Designing a minibinder against a Penicillium ribonuclease H1 N-terminal domain protein

The target is a ribonuclease H1 N-terminal domain-containing protein from Penicillium, possibly just one domain of it. Its site is mostly helical, with aromatic and aliphatic side chains bordered by charged ones.

Target sequence: MYVLYKGRVDRPTIFSSWASVHPRVTGVCGAEFKEVNNLEEARASMKAKGIKEYDEVIRSTVHGSHRKARGKYYAVALGKTTGIFEDWGEVENATKGVKYACQQRFDTESEAKEFIDDWNEAFADIWRQEIRDGLKDGWRVKSLDLDLASVLTKRSNEANAESDLVSRLNQLEVSKLAR

Starting minibinder: NKVTPEQFAEIIKILVYVLNFNGISAKRIHDVAEDLLEFFLEMKDEEDEVDEDELKREVDEVMNEALNQ

Predicted starting complex, target first:
């Protein structure tokens, strides 16, 4: 369980998954969060800080399947290569030299997939919120967190495509100001 | 300085491209785009005459174009 007080969120939030926290705190100056053992401790932590309005994003427990797990599953949500691996050597290759790599080991493939899905949902939600903030506060070059695209892109080896997208967003702000 | 409907559609196109490039599912991308469209329409001033149906069609077209590349 994770209690996120400050980061890329609208308000304090309790998350069950590290994948939901990682993109919301990575590269954020003044991010504040902690890991706790259970939901009761997470709620107590919010109360202790006087936080009355907060969200809870809690995954279901195990997907009650009687599938016989045969090995260790490693989920790589952010790295040179993303996906589910059963061999640590593959995980090391996928994450070596990647700043802010995000990965975790699970007993089941279903849990590993949920971890990757959680990371993707967080990434999409952060972009959604950044756009909403820009729409609300007036569009400027600094109103988008362009560092998110440069820090948290899954396909780091396609830098030209990413650079083009960032330039297009910046052109929209420049064009608006010029008019 | 408010974002025009035309600028909004371009922002959505760029967002959809960024999310799709990063492997976000088409369903999730659609949900994000719909949320932003509803938010944009709620924020328009009384003075702004926005053809909501035309904007919705334009956003759908932009999403289909970007997701199909």
């Amino acid at each position: 369980m994770y209690v996120l007080y400050k980061g890329r969120v609208d308000r304090p939030t309790i998350f069950s998954s590290w994948a939901s926290v990682h993109p919301r705190v990575t590269g954020v100056c003044g991010a504040e969060f902690k890991e706790v053992n259970n939901l009761e401790e997470a709620r107590a932590s919010m109360k202790a800080k006087g936080i009355k309005e907060y969200d809870e994003v809690i995954r279901s427990t195990v997907h009650g399947s009687h599938r016989k797990a045969r090995g260790k599953y490693y989920a790589v949500a952010l790295g040179k290569t993303t996906g589910i691996f059963e061999d640590w050597g593959e995980v090391e290759n996928a994450t070596k030299g990647v700043k802010y790599a995000c990965q975790q080991r699970f007993d089941t493939e279903s849990e590993a997939k949920e971890f990757i899905d959680d990371w993707n949902e967080a990434f999409a939600d952060i972009w959604r919120q950044e756009i909403r903030d820009g729409l609300k506060d007036g569009w400027r070059v600094k109103s988008l967190d362009l560092d998110l695209a440069s820090v948290l892109t899954k396909r780091s080896n396609e830098a030209n495509a990413e650079s083009d997208l960032v330039s297009r967003l910046n052109q929209l702000e420049v064009s608006k100001l010029a008019r | 300085n408010k974002v025009t409907p035309e600028q909004f559609a371009e922002i959505i196109k760029i967002l959809v491209y960024v999310l799709n490039f990063n492997g976000i599912s088409a369903k999730r991308i659609h949900d994000v785009a719909e949320d932003l469209l509803e938010f944009f329409l709620e924020m328009k001033d009384e003075e702004d005459e926005v053809d909501e149906d035309e904007l919705k069609r334009e956003v759908d077209e932009v999403m289909n174009e970007a997701l199909n590349q």

The binder's first two helices lie against target residues including Phe123, Trp127, Ile131, Leu135 and Arg128. Substitutions are always in the binder, and residues numbered above 69 are the target's. All structures and binding changes are computed predictions, not measurements. Each round modifies the incumbent, the best design so far.

1. Q: Binder Asn1 hydrogen-bonds to target Lys176 through backbone, Ile14 rests on Arg168 and Leu169, and Phe21 on Arg155 and Glu158. In the model, does Asn1Gln + Ile14Tyr + Phe21Asn tighten or loosen the complex? A: It tightens the modelled complex, and this variant becomes the incumbent. Tyr14 meets Trp127 and Leu165, Gln1 only grazes the target, and Asn21 has no lasting partner. The new aromatic packing may help, though no substitution is tested alone.

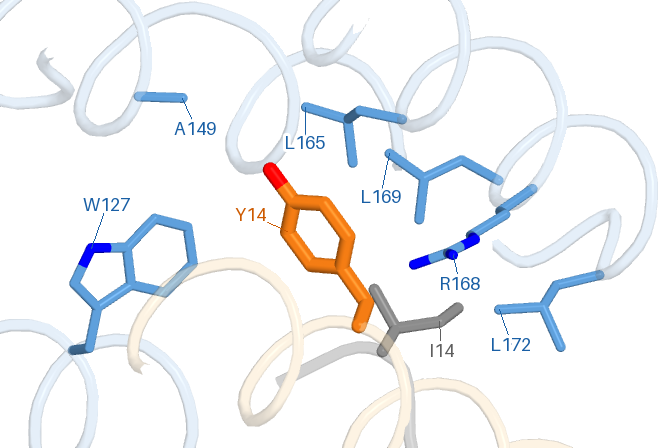
Ile14Tyr near Trp127, Leu165, Arg168 and Leu169, with the old side chain gray, the new one orange and target residues blue. Dashes in these pictures mark polar contacts in a single prediction; a bond that most other predictions lack is treated as absent in the text.

2. Q: Gln7 touches target Leu172, Leu15 touches Trp127 and Ile131, and Leu36 sits against Arg128, Ile131 and Arg132. Any predicted binding penalty from Gln7Lys + Leu15Met + Leu36Met? A: Yes, a large one. Lys7 merely brushes Trp139, while both methionines keep the leucines' partners. Contacts explain little here; flexible methionine may fit less snugly than branched leucine.

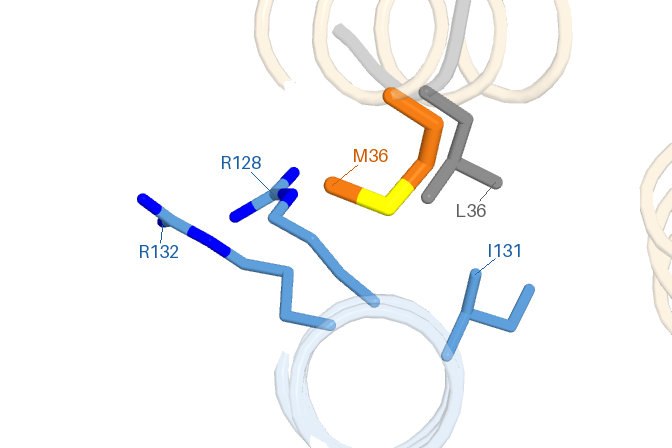
Leu36Met beside target Arg128, Ile131 and Arg132.

3. Q: Tyr14 lies on target Trp127 and Leu165, and Leu36 on Ile131 and the flanking arginines. What consequence does Tyr14Leu + Leu36Gln have for predicted binding? A: It becomes much weaker, with no reliable placement of the binder. Polar glutamine may suit the greasy surface of Ile131 poorly, but the lost ring could also matter.

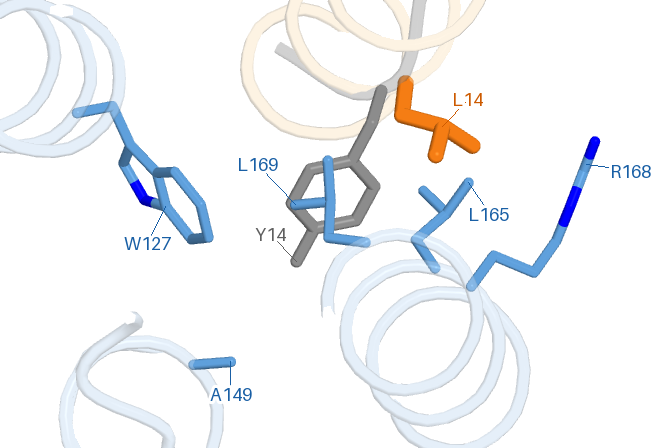
Tyr14Leu near target Trp127, Leu165 and Arg168.

4. Q: Leu15 meets target Trp127 and Ile131. Asn22 touches Phe123 and hydrogen-bonds to the Lys154 backbone, while Arg28 touches Ala124 and salt-bridges Glu121. Is modelled binding preserved in Leu15Lys + Asn22Ala + Arg28Tyr? A: No, it falls sharply, and the binder's position is uncertain. Adding charge to a hydrophobic patch while removing two polar links offers several possible causes.

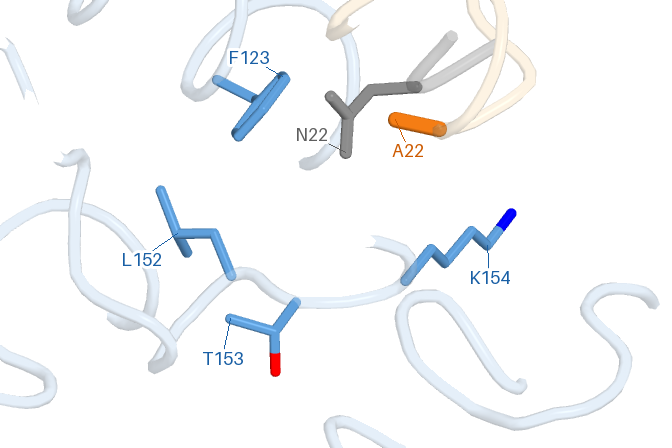
Asn22Ala near target Phe123 and Lys154.

5. Q: Ile11 contacts target Ile131 and Trp139, Leu15 contacts Trp127 and Ile131, and Leu19 contacts Phe123, Ala124 and Trp127. Is Ile11Met + Leu15Ala + Leu19Lys predicted to be the better binder? A: No, far worse, and no dependable arrangement emerges. Alanine probably leaves a gap, and lysine brings charge among aromatic rings.

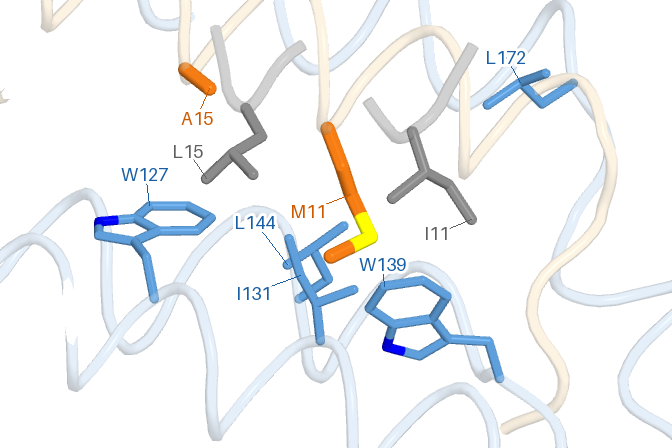
Ile11Met and Leu15Ala, overlaid on the incumbent's pose, near target Trp127, Ile131 and Trp139.

6. Q: Leu15 and Leu36 share target Ile131, and Phe39 covers Arg132, Leu135 and Lys136. Does Leu15Thr + Leu36Met + Phe39His tighten or loosen the modelled complex? A: It loosens it greatly. Thr15 hydrogen-bonds to Trp127 but loses Ile131, Met36 keeps only Ile131, and His39 loses Leu135. The hydrogen bond apparently cannot repay the lost packing.

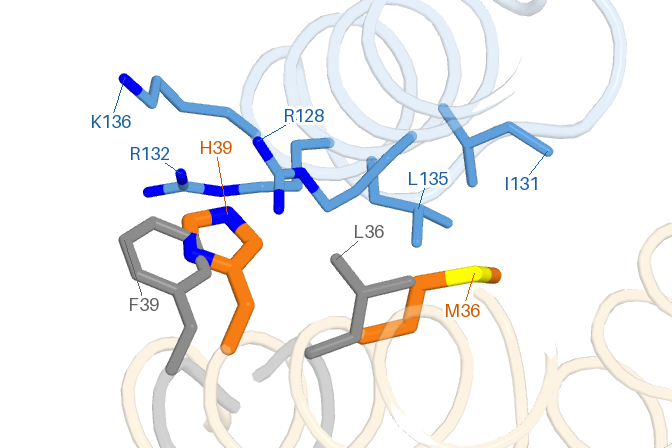
Phe39His and Leu36Met beside target Ile131, Arg132, Leu135 and Lys136.

7. Q: Arg28 touches target Ala124 and pairs with Glu121, while Phe40 skims Leu135. Any computed binding penalty from Arg28Trp + Phe40Met? A: Yes, a heavy one. Trp28 keeps both neighbours but cannot form the salt bridge, and Met40 settles against Leu135. The lost charge may be responsible, or removing Phe40 may disturb the binder's own core.

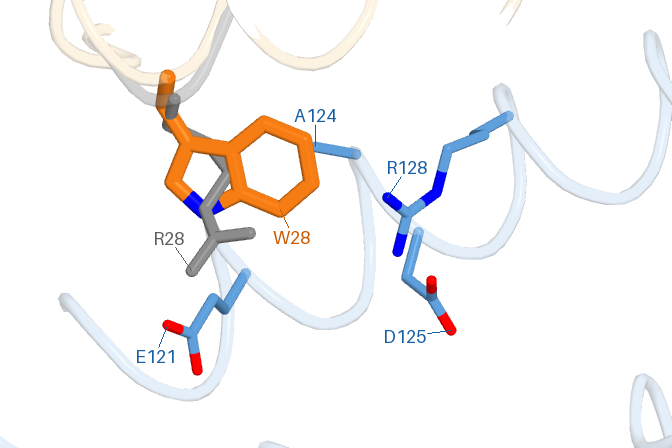
Arg28Trp beside target Glu121 and Ala124.

8. Q: Phe8 rests on target Leu135, Ile11 on Ile131 and Trp139, and Phe39 on Arg132, Leu135 and Lys136. What does Phe8Val + Ile11Val + Phe39Tyr do to predicted binding? A: It weakens it severely. Val8 hardly reaches Leu135, Val11 keeps its partners, and Tyr39 loses Lys136. The smaller valines plausibly leave this hydrophobic patch underfilled.

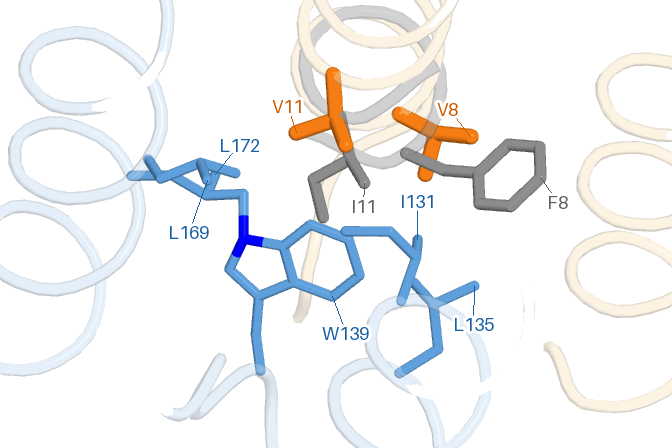
Ile11Val and Phe8Val near target Ile131, Leu135 and Trp139.

9. Q: Tyr14 contacts target Trp127 and Leu165, and Leu36 contacts Arg128, Ile131 and Arg132. Is predicted binding preserved with Tyr14Arg + Leu36Phe? A: No, it is greatly reduced, leaving no trustworthy pose. Arginine may be repelled by target Arg168, and phenylalanine may be too bulky for leucine's place.

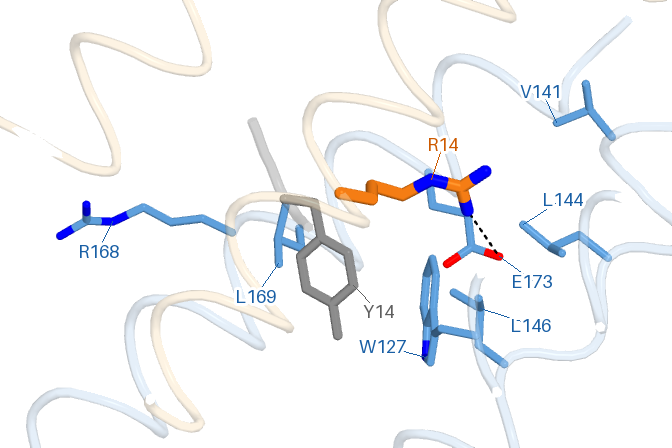
Tyr14Arg near target Trp127, Arg168 and Leu169.

10. Q: Ile11 touches target Ile131 and Trp139, Tyr14 touches Trp127 and Leu165, and Asn22 touches Phe123 and the Lys154 backbone. Is Ile11Tyr + Tyr14Phe + Asn22Gln predicted to bind better? A: No, worse. The binder shifts: Tyr11 loses Ile131, Phe14 trades Leu165 for Leu169, and Gln22 hydrogen-bonds to Asn120 and the Ala77 backbone. The larger side chains at 11 and 22 may displace the helix.

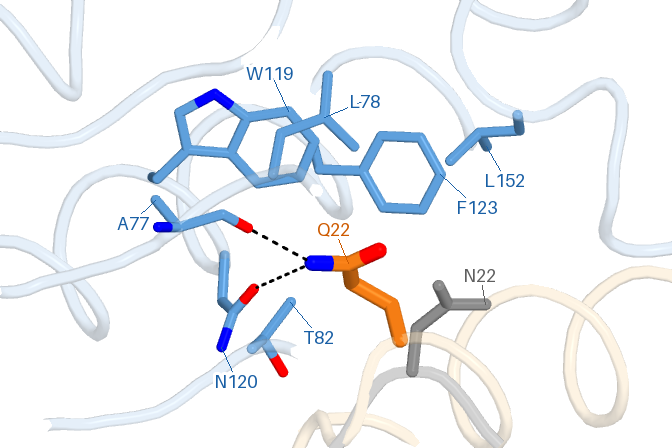
Asn22Gln near target Ala77, Trp119, Asn120 and Phe123.

11. Q: Phe8 lies against target Leu135, and Tyr14 against Trp127 and Leu165. Does Phe8Tyr + Tyr14Lys tighten or loosen the modelled complex? A: It loosens it. Tyr8 retains Leu135, but Lys14 finds no stable partner, and the shifted binder loses the contact between Leu15 and Ile131. Position 14 seems to favor hydrophobic bulk over positive charge.

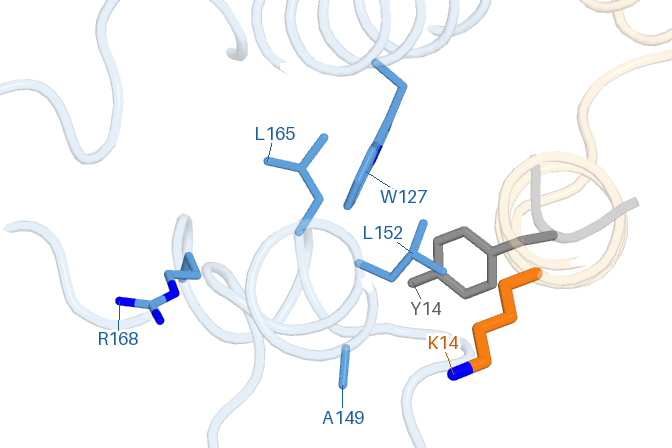
Tyr14Lys near target Trp127, Leu165 and Arg168.

12. Q: Gln7 touches target Leu172, and loop residue Asp48 has no consistent target contact. Any predicted binding penalty from Gln7Glu + Asp48Gly? A: Essentially none, and no bonus either, so the incumbent stays. Glu7, shaped much like glutamine, still touches Leu172, and Gly48 remains off the interface.

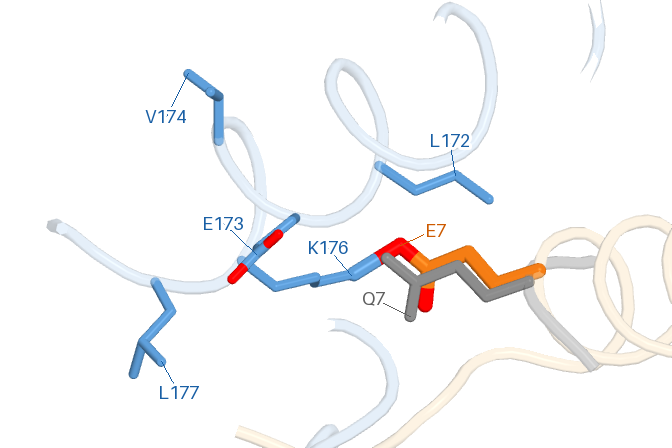
Gln7Glu near target Leu172 and Lys176.

13. Q: Neither Glu10 nor Lys56 holds a regular target contact in the incumbent. What consequence does Glu10Gln + Lys56Glu have for computed binding? A: It is about unchanged, and the variant is not kept. Gln10 grazes Leu165, Glu56 stays clear, and Tyr14 picks up Val166. These peripheral charges seem to contribute little.

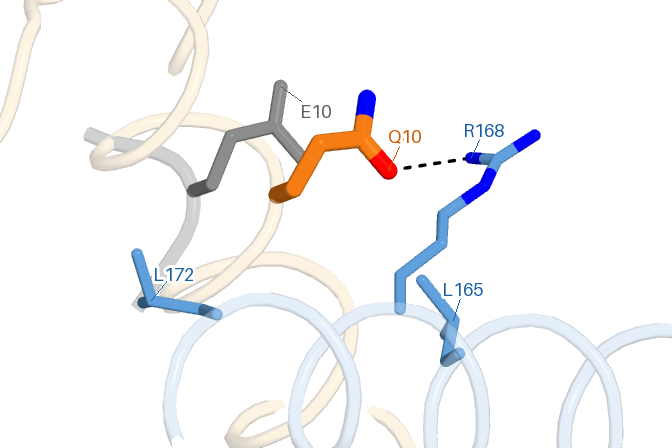
Glu10Gln near target Leu165 and Arg168.

14. Q: Lys13 has no steady partner on the target, while Val32 rests on Arg128. Is modelled binding preserved in Lys13Glu + Val32Tyr? A: No, it is reduced. Glu13 stays unengaged, and Tyr32 adds Ala124 and a hydrogen bond to Glu121. However, the binder moves, parting Ile11 from Trp139 and Leu19 from Trp127. The large ring may wedge it out of place.

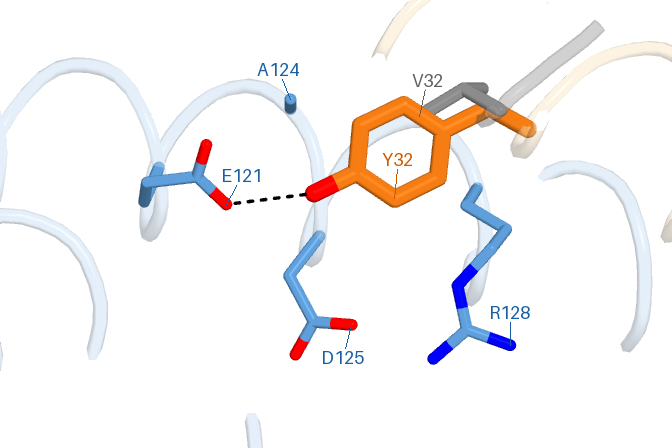
Val32Tyr beside target Glu121, Ala124 and Arg128.

15. Q: Tyr14 meets target Trp127 and Leu165, and Phe39 meets Arg132, Leu135 and Lys136. Is Tyr14Leu + Phe39Trp predicted to be the better binder? A: No, comparable, so the incumbent stands. Leu14 touches Leu165 and Arg168, and Trp39 keeps phenylalanine's partners. Since Leu14 is tolerated here, Leu36Gln becomes the likelier cause of the loss in round 3.

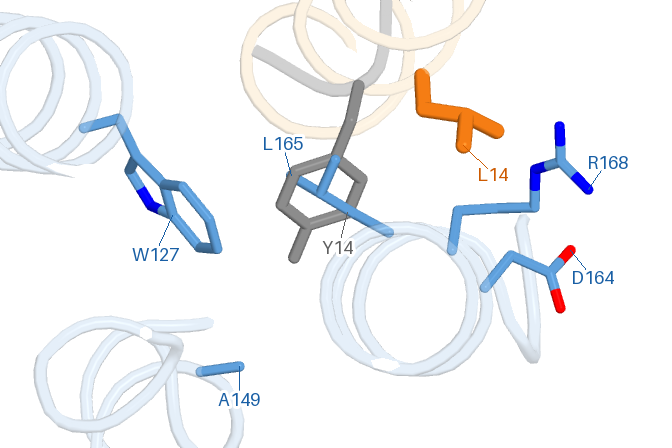
Tyr14Leu near target Trp127, Leu165 and Arg168.

16. Q: Val18 touches target Phe123 and Trp127, while Asp35 forms salt bridges with Arg128 and Arg132. Does Val18Met + Asp35Asn tighten or loosen the modelled complex? A: It tightens it, making this the new incumbent. Met18 keeps both rings and extends to Ala161 and Glu162, while Asn35 gives up the salt bridges but hydrogen-bonds to Arg128. Ile11 also gains Leu172, though Leu19 loses Trp127. Methionine's reach may bridge two target helices usefully, but its effect is not isolated.

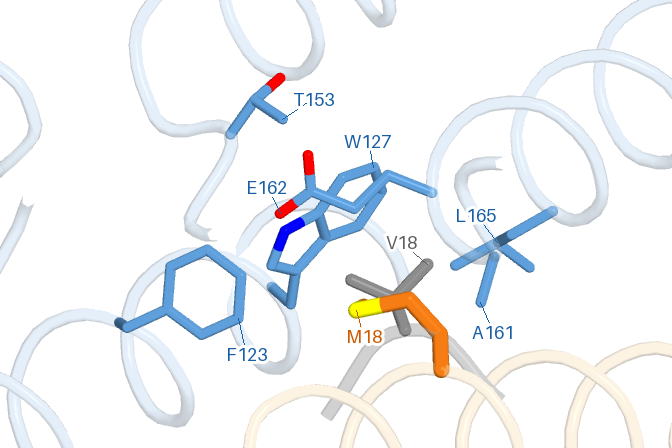
Val18Met near target Phe123, Trp127, Ala161 and Glu162.

The best design carries Asn1Gln + Ile14Tyr + Val18Met + Phe21Asn + Asp35Asn. It is predicted to bind far better than the start, with a confidently modelled interface.

Final sequence: QKVTPEQFAEIIKYLVYMLNNNGISAKRIHDVAENLLEFFLEMKDEEDEVDEDELKREVDEVMNEALNQ

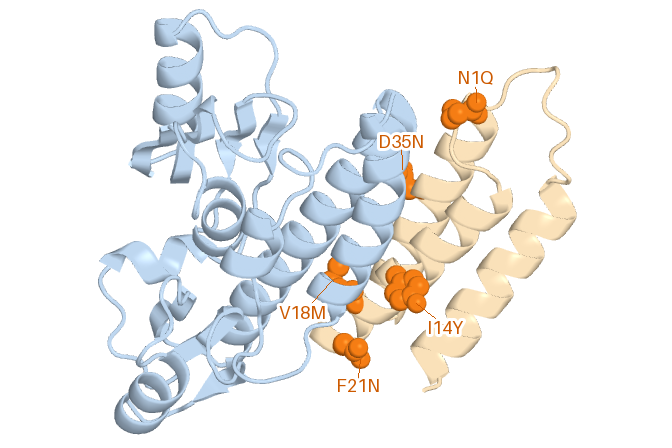
The whole final complex, with the target pale blue, the binder pale orange and side chains that differ from the start as orange spheres.

For this target, the predictions favor a continuous hydrophobic face. Binder Phe8, Ile11, Leu15, Met18 and Leu19 cover target Phe123, Trp127, Ile131, Leu135 and Trp139, with Leu36 and an aromatic residue at 39 adding to that face from the second helix. Position 14 suits tyrosine or leucine against Leu165, and position 18 appears to suit a long, nonpolar side chain. At the rim, they favor keeping Asn22, Arg28 and a compact residue at 32, while 35 need not be charged.

The predictions argue against positive charge at 14, 15 or 19, smaller residues at 8 and 11, and large rings at 11 or 32. Every variant replacing Leu15 or Leu36 fares far worse, even with methionine. Because substitutions always come in groups, each preference remains an inference.